Designing a minibinder against an AMP-dependent synthetase/ligase domain

This site combines an exposed strand edge, whose backbone offers hydrogen bonds, with helices bearing aromatic and aliphatic side chains. The chemical problem is to satisfy the polar groups while fitting closely against the oily ones. The target is an AMP-dependent synthetase/ligase domain-containing protein from Pseudomonadota, possibly just one domain of it.

Target sequence: MIVATHNPYEMGLDRNEANFVPLTPLTFIERAASVYPRHTAVVHGSVRRDWAETYARCRRLASALRQRGIGLGDTVAAMLPNIPEMFELHFGVPMTGAVLNTLNIRLDPETIAFMLEHGEAKILFTDREFSETISKALRLIQSEKRPLVIDVDDPQFAGGENLGYWFSLIILQSVDN

Starting 73-residue binder: SRNFKIAYQDKGDGKAFYITYEMLEELWNAKSKEEAEKIVEKIVKEAEEKGFPNSADNIATFLKILVPMLFGS

Modelled complex:
């Protein structure tokens, strides 16, 4: 059983061709969590996380996405500033096999609506900082074609509306360990 | 896995800039932090030249974080 010999925490120990794991973005974060688990990975406002916790959060994010039917062939859109959650999406989304589609945060509602519909986004991660613009964009999309919205709380912005589910609640609810 | 990509879109013309498996492979195989940083700069410049200047900033932010994953700082 080839699958039985591949443990994600045993990277770099398997040297024969039958056990070779191809490079992916996950190889980067798996290595960091294995080699530098206690090194600081994320510092943003009051948030400070090491690589072990960051990798765990990426896995929980992937699990939450899978529970919502996200996998190969799907698109997950993100319109976020450069906050820890945006970074985590770069790993969590590909863990499901889905494509992450990042949107420029300065787009107008008509353009956002086109991109979400053209890209067939099933989920949109956004920030209450952009809630007015996103709300306008969503109204331009037929209700049955609208992505599920997940809001990330941005502590550097004191305003806007939450348009969907909280990112942190999704992470907490998905822990399988 | 070789079909991995992340799409970045700057405007509503249906075009995207992709971070691909080959780009990450080049970065993974860098022999030094300096070489990795030059690879990041090359990818970011390519995005700008192909008409994705706003995405280039986001790409730079993402790829620069990968460097300490390789070299510990």
């Amino acid at each position: 059983m080839i699958v039985a010999t591949h443990n994600p925490y045993e990277m770099g120990l398997d040297r024969n061709e039958a056990n070779f794991v191809p490079l992916t973005p996950l190889t980067f974060i798996e290595r960091a969590a294995s080699v530098y688990p206690r090194h600081t990975a994320v510092v943003h406002g009051s948030v400070r996380r090491d690589w072990a916790e960051t990798y765990a959060r990426c896995r929980r994010l992937a699990s939450a996405l899978r529970q919502r039917g996200i996998g190969l062939g799907d698109t997950v859109a993100a319109m976020l500033p450069n906050i820890p959650e945006m970074f985590e999406l770069h790993f969590g989304v590909p863990m499901t096999g889905a494509v992450l589609n990042t949107l420029n945060i300065r787009l107008d509602p008509e353009t956002i609506a086109f991109m979400l519909e053209h890209g067939e986004a099933k989920i949109l991660f956004t920030d209450r900082e952009f809630s007015e613009t996103i709300s306008k964009a969503l109204r331009l999309i037929q209700s049955e074609k609208r992505p599920l919205v997940i809001d990330v709380d941005d502590p550097q912005f004191a305003g806007g509306e939450n348009l969907g589910y909280w990112f942190s609640l999704i992470i907490l609810q998905s822990v399988d360990n | 896995s070789r079909n991995f990509k992340i799409a970045y879109q700057d405007k509503g013309d249906g075009k995207a800039f992709y971070i691909t498996y080959e780009m990450l492979e080049e970065l993974w195989n860098a022999k030094s932090k300096e070489e990795a940083e030059k690879i990041v700069e090359k990818i970011v410049k390519e995005a700008e030249e192909k008409g994705f200047p706003n995405s280039a900033d986001n790409i730079a932010t993402f790829l620069k974080i990968l460097v300490p994953m390789l070299f510990g700082s």

All structures and binding effects here are computed estimates that only experiments could confirm. Each round mutates the running best and is compared with it. Mutated residues are the binder's, and the partners they touch are the target's.

1. Problem: In the binder's first helix, Leu24 packs on Pro25 and Glu25 on Leu23; in its third, Phe71 grazes Tyr36. Would I regret ordering L24K+E25D+F71Y? Solution: Probably; predicted binding gets far worse. No reliable pose emerges. Putting a charge against Pro25 may be costly, but the three mutations cannot be separated.

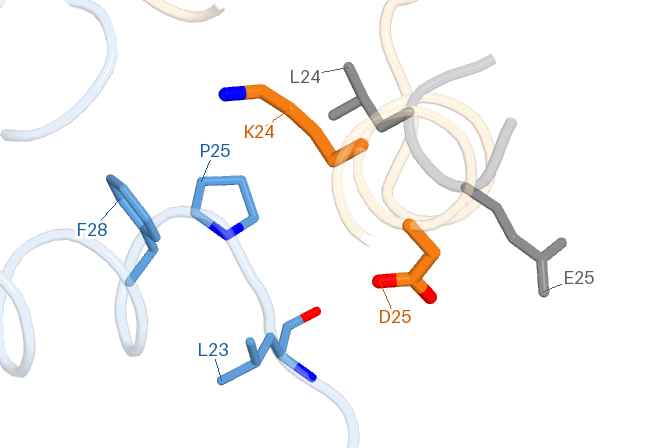
L24K and E25D near target Leu23, Pro25 and Phe28, with old side chains gray, new ones orange and target residues blue. Here and below, any dashes link polar atoms that lie close in one sampled model; the text follows the consensus of the predictions, so the two can differ.

2. Problem: Gln9, on the binder's strand, hydrogen-bonds to Asn101, pairs backbones with Thr102 and Asn104, and touches Met115. How would you describe the impact of Q9N? Solution: Negative, by prediction. Only the Met115 contact survives, and binder Asp10 loses its backbone bond to Asn104. The shorter amide probably misses Asn101 and unsettles the strand pairing.

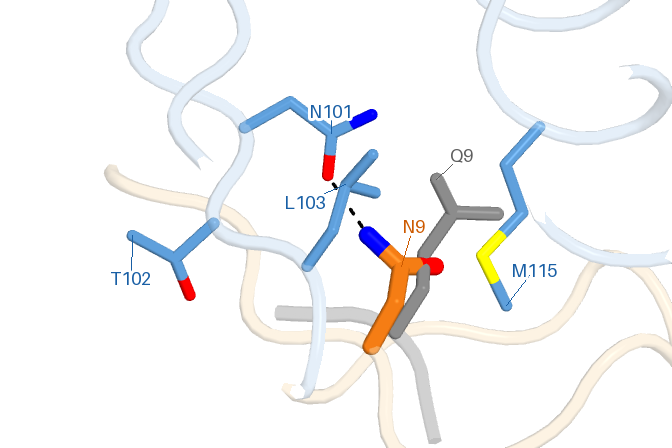
Q9N beside target Asn101, Thr102 and Met115.

3. Problem: Ile65, in the third helix, rests on Trp51 and Phe87. Does I65L compromise recognition? Solution: No, predicted recognition improves greatly, and I65L is carried forward. Leu65 packs on Phe87, while binder Phe62 gains Pro25 and binder Met69 gains Ile29. Leucine suits helices better than beta-branched isoleucine and may let this one seat more snugly.

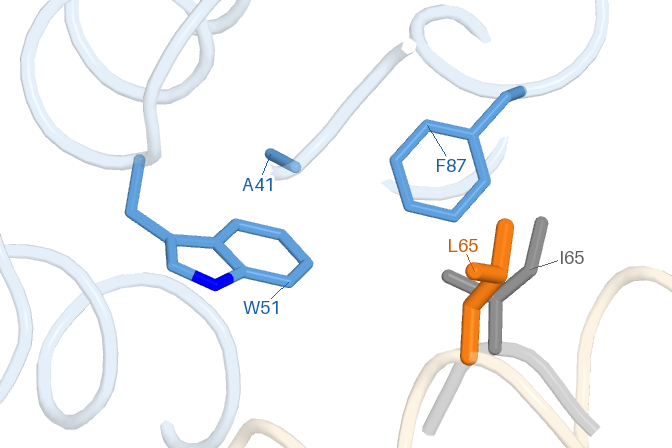
I65L beside target Trp51 and Phe87.

4. Problem: In the same helix, Asn58 has no stable partner, while Met69 touches Phe28, Ile29, Ala32, Trp51, Phe87 and Phe91 and bonds through its backbone to Arg31. Does N58Q+M69A strengthen or weaken the complex? Solution: It strengthens the modelled complex, and both mutations are kept. Gln58 hydrogen-bonds to the Leu80 backbone and packs on Met86, Ala69 retains Phe28 and Trp51, and binder Lys5 pairs with Leu100. Longer reach at 58, less crowding at 69, or both could be responsible.

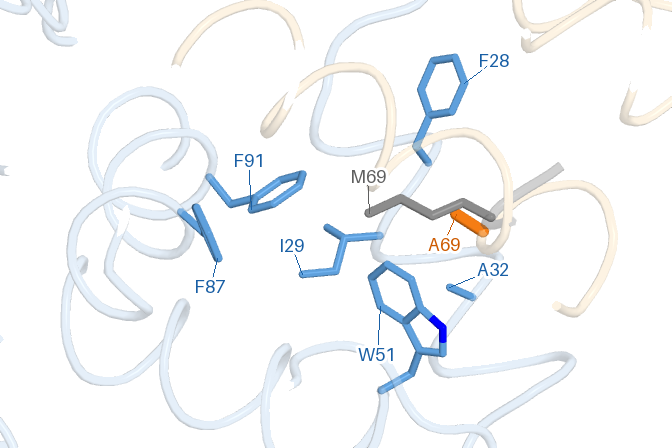
M69A among target Phe28, Trp51, Phe87 and Phe91.

5. Problem: Ile6, on the strand, packs on His90, Pro94 and Leu100; Gln9 bonds to Asn101; Asn54 touches Asn104 and bonds to Arg106. Should I6V+Q9E+N54W raise or lower binding? Solution: Lower it sharply, the prediction says. Without a dependable pose, lost packing, added charge and added bulk all remain possible causes.

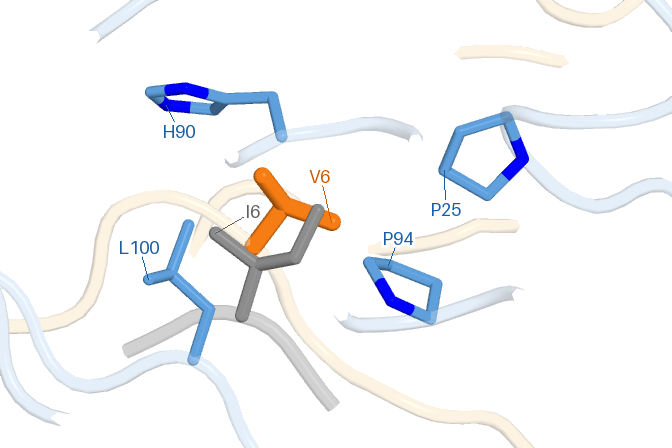
I6V laid onto the earlier design's pose, near target His90, Pro94 and Leu100.

6. Problem: Glu25 now only brushes Phe20 and Leu23. Should E25K go into affinity maturation? Solution: Optional; predicted binding is about the same, so the running best stands. Lys25 skims Asn19 and Leu23, apparently too peripheral for its charge to matter.

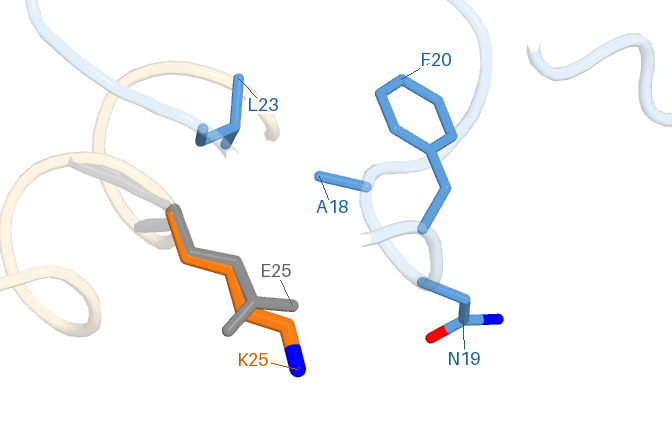
E25K near target Asn19, Phe20 and Leu23.

7. Problem: Gln9 bonds to Asn101 and packs on Met115, while Lys11, in the following loop, grazes Leu107, Thr111 and Met115. Would I regret ordering Q9H+K11S? Solution: Probably; computed binding gets worse. His9 keeps the strand pairing but trades the Asn101 bond for one to the Thr102 backbone, and binder Ala7 loses a bond to Thr102. Ser11 remains marginal. The ring may fit less comfortably, though neither mutation is isolated.

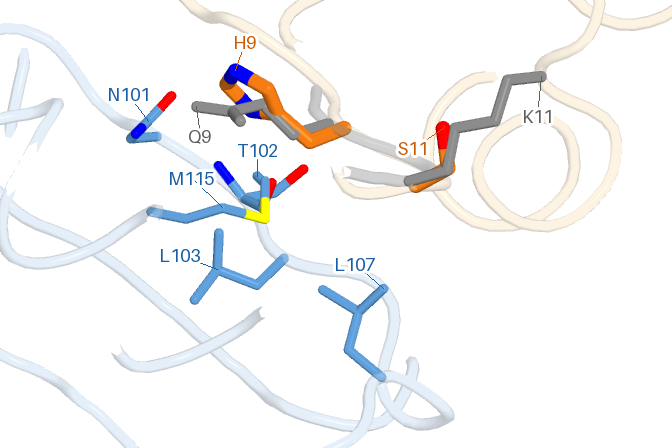
Q9H and K11S near target Asn101, Thr102, Leu107 and Met115.

8. Problem: Lys11 makes only those glancing contacts. What is the impact of K11S alone? Solution: Negligible, by prediction. Ser11 brushes the same three residues, suggesting that the previous loss involved His9, alone or in combination.

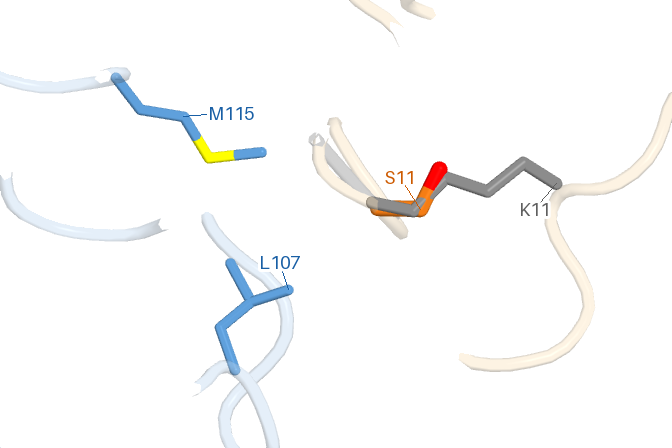
K11S near target Leu107 and Met115.

9. Problem: Lys11 is peripheral, but in the third helix Leu66 packs on Phe28 and Phe91, and Leu70 packs on Phe28 with a backbone bond to Arg31. Does K11N+L66M+L70N compromise recognition? Solution: Yes, severely in the model. The binder shifts, Met66 exchanges Phe91 for Pro25, Asn70 holds no lasting contact, and Asn11 stays marginal. Disturbing both leucines around Phe28 is the likeliest cause.

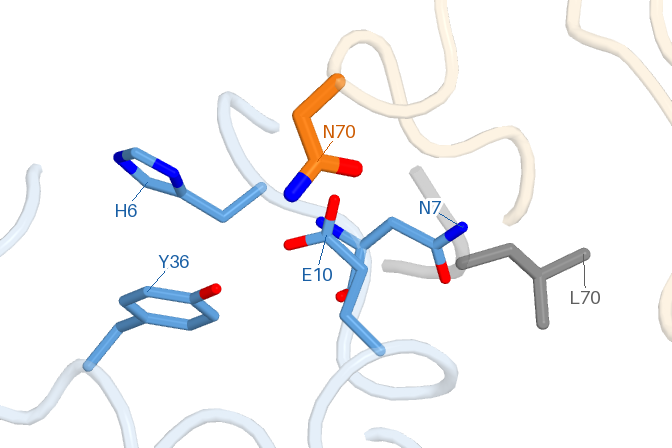
L70N, with the old binder laid onto the new pose, and target His6, Asn7, Glu10 and Tyr36.

10. Problem: Gln9 bonds to Asn101, and Tyr18, in a loop, has no regular partner. Does Q9H+Y18E strengthen or weaken the complex? Solution: Neither, as computed, so it is not adopted. His9 loses the Asn101 bond but keeps its packing and backbone pairing, and Glu18 stays unengaged. That bond therefore looks dispensable, and the contacts do not explain why round 7 fares worse.

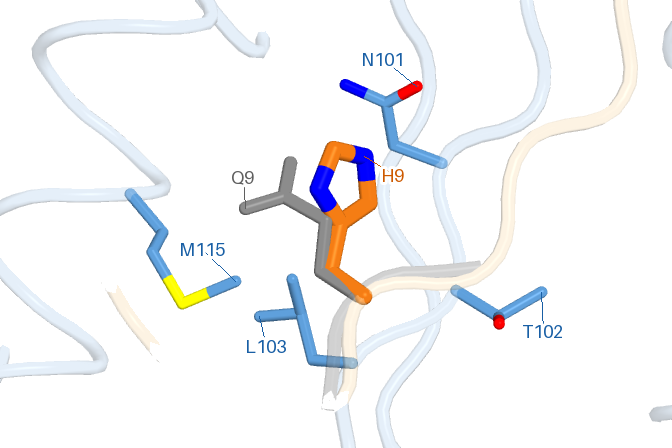
Q9H beside target Asn101, Thr102 and Met115.

11. Problem: Ala69 touches Phe28 and Trp51, and Gly72, just beyond the third helix, bonds through its backbone to His39. Should A69M+G72E raise or lower binding? Solution: It is expected to lower it greatly. Met69 regains Ile29, Ala32, Phe91 and the Arg31 bond, while Glu72 leaves His39 for Tyr36. More contacts need not mean a better fit: methionine may crowd the site, or the backbone may need glycine's flexibility.

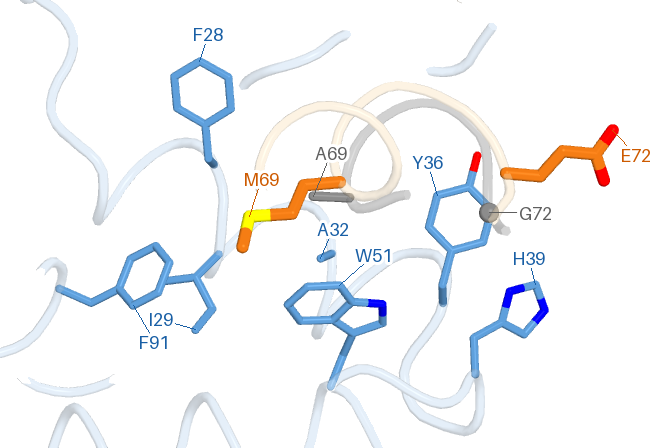
A69M and G72E near target Phe28, Tyr36, His39 and Trp51.

12. Problem: Tyr21 packs on Pro22 and Leu23; Leu24 on Leu23, Thr24, Pro25 and Phe28; and Phe62 on Pro25, His90 and Phe91. Should Y21S+L24I+F62Q go into affinity maturation? Solution: No; it badly undermines predicted binding. No convincing pose is found. Replacing Phe62 with an amide plausibly empties an aromatic pocket, although the other mutations may contribute.

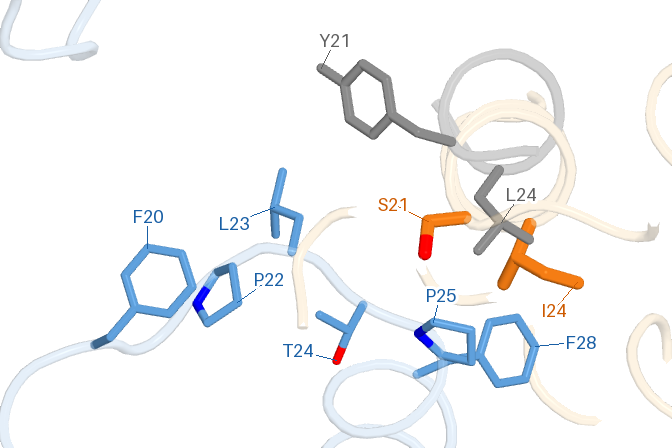
L24I and Y21S near target Pro22, Leu23, Pro25 and Phe28.

13. Problem: Gln9 contacts Asn101 and Met115, Glu25 brushes Phe20 and Leu23, and Pro68, in the third helix, grazes Tyr36 and Trp51. Would I regret ordering Q9L+E25K+P68S? Solution: No, predicted binding improves, and all three are carried forward. Leu9 keeps the packing and backbone pairing, Lys25 and Ser68 remain marginal, and binder Phe4 gains Leu26 and Pro94. Since E25K alone is neutral, the gain probably comes from leucine suiting the oily Met115, proline's removal relaxing the helix, or both.

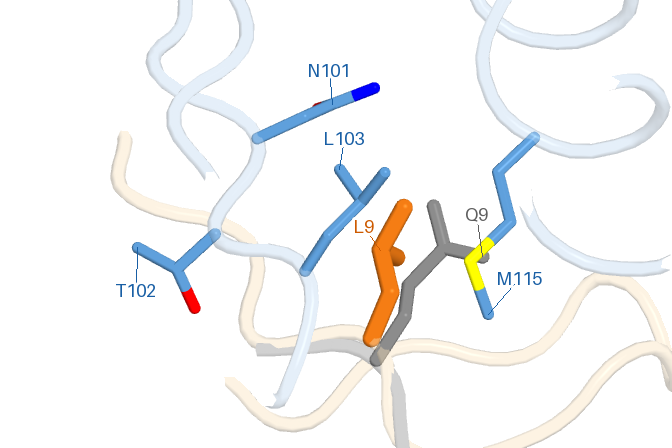
Q9L beside target Asn101, Thr102 and Met115.

14. Problem: Leu24 covers Leu23, Thr24, Pro25 and Phe28, Asn54 touches Asn104, and Phe71 skims Tyr36. How would you describe the impact of L24Q+N54Q+F71A? Solution: Negative, by prediction. Gln54 adds a bond to Arg106 and Ala71 still skims Tyr36, but Gln24 holds only Leu23, and binder Gln58 loses its Leu80 bond. Reduced nonpolar cover at 24 may outweigh the new bond.

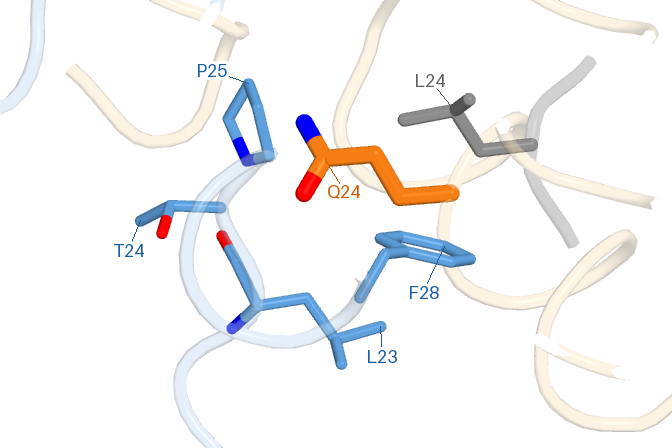
L24Q beside target Leu23, Thr24, Pro25 and Phe28.

15. Problem: Phe4, just before the strand, packs on Thr24, Pro25, Leu26 and Pro94, while Ala7 pairs backbones with Leu100 and Thr102. Does F4L+A7E compromise recognition? Solution: No, modelled recognition is essentially unaffected, and the running best stands. Leu4 keeps only Pro25, while Glu7 preserves the pairing and adds Val99. These changes may offset each other, or both may matter little.

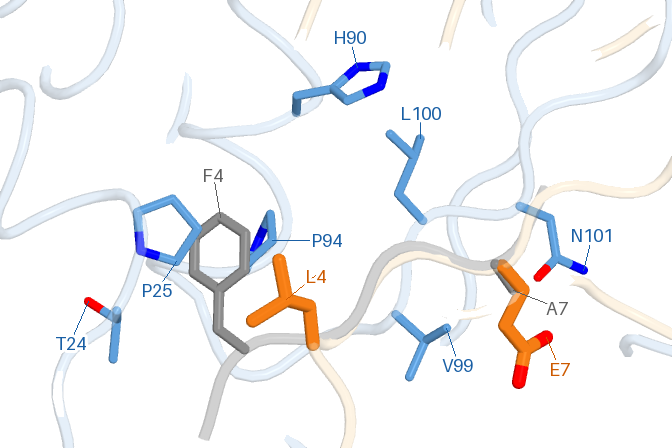
A7E and F4L near target Pro25, Pro94, Val99 and Leu100.

16. Problem: Leu9 packs on Asn101 and Met115 and pairs with Thr102 and Asn104. Does L9M strengthen or weaken the complex? Solution: Neither, by computation, so leucine stays. Met9 makes the same contacts, suggesting that either nonpolar chain serves.

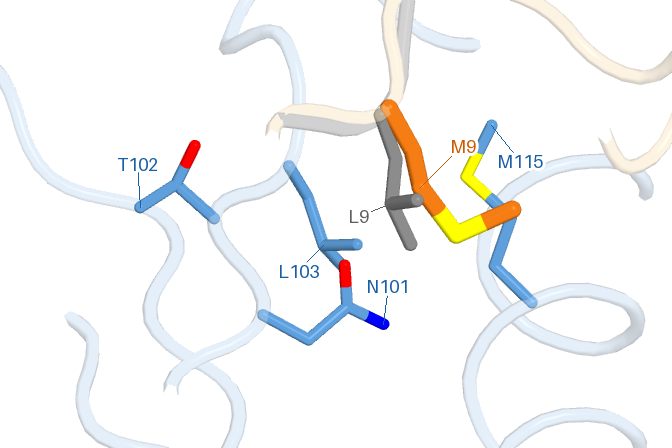
L9M beside target Asn101, Thr102 and Met115.

17. Problem: Leu66 sits against Pro25, Phe28 and Phe91. Should L66F raise or lower binding? Solution: Lower it steeply, the model indicates. Phe66 touches the same residues, but binder Tyr8 loses its packing on His90 and binder Asn54 leaves Asn104. These modest shifts hardly explain so large a drop; the ring may be too bulky for the space.

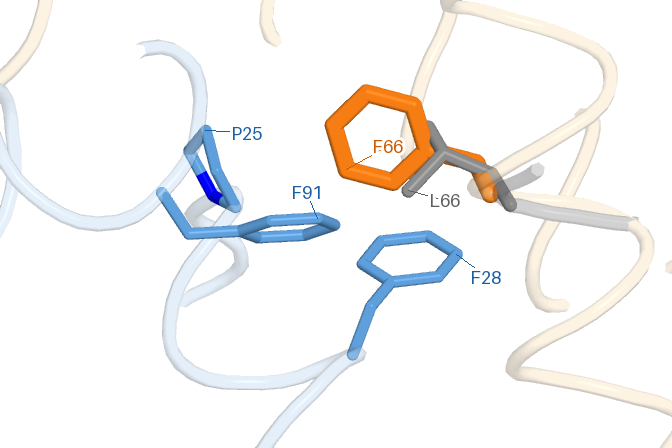
L66F among target Pro25, Phe28 and Phe91.

18. Problem: Tyr21 rests on Leu23, and Leu24 spans Leu23, Thr24, Pro25 and Phe28. Should Y21S+L24W go into affinity maturation? Solution: Optional; predicted binding is about unchanged, and the pair is not adopted. Ser21 loses contact, while Trp24 keeps all four partners and bonds to the Leu23 backbone. Tryptophan may compensate for the missing tyrosine, or the tyrosine may contribute little.

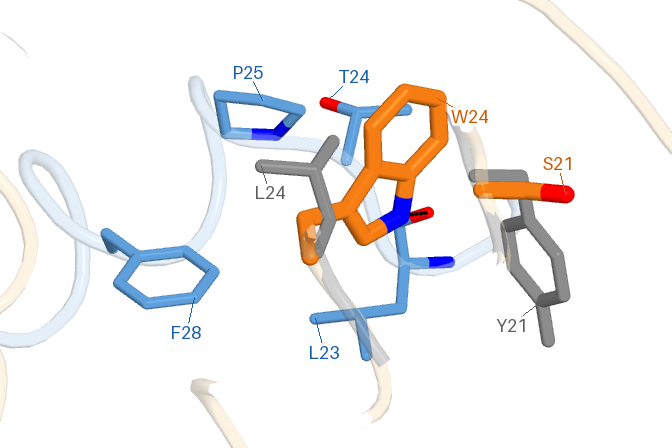
L24W and Y21S near target Leu23, Thr24, Pro25 and Phe28.

The best design overall comes from round 13. It carries Q9L+E25K+N58Q+I65L+P68S+M69A, has a confidently modelled interface, and is predicted to bind far better than the start.

Final sequence: SRNFKIAYLDKGDGKAFYITYEMLKELWNAKSKEEAEKIVEKIVKEAEEKGFPNSADQIATFLKLLVSALFGS

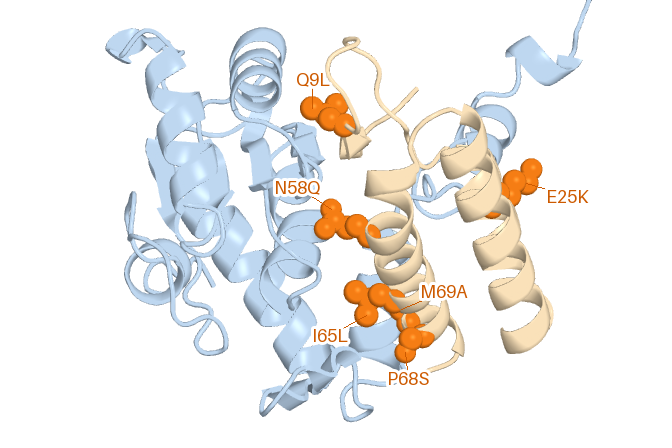
The whole final complex, with the target pale blue, the binder pale orange and side chains that differ from the start as orange spheres.

For this target, the predictions favor a binder strand, from Lys5 to Leu9, that pairs with target Leu100, Thr102 and Asn104. Leucine or methionine at binder position 9 suits target Met115, whereas asparagine disrupts the pairing.

Against the target's aromatic patch of Phe28, Trp51, Phe87 and Phe91, they favor carefully sized nonpolar residues: Phe62, Leu65, Leu66, Ala69 and Leu70 on the binder. The clearest evidence is for leucine over isoleucine at 65 and over phenylalanine at 66. Binder Gln58 supplies hydrogen bonds to target Asn82 and the Leu80 backbone, though its benefit is seen only together with Ala69. Binder position 24 accepts leucine, or tryptophan alongside Ser21, over target Pro25, while positions 11 and 25 appear permissive.

The predictions argue against extra bulk at 66 and, less firmly because the mutations come in groups, against polar residues at 24, 62 or 70, isoleucine at 24, and methionine at 69 combined with glutamate at 72.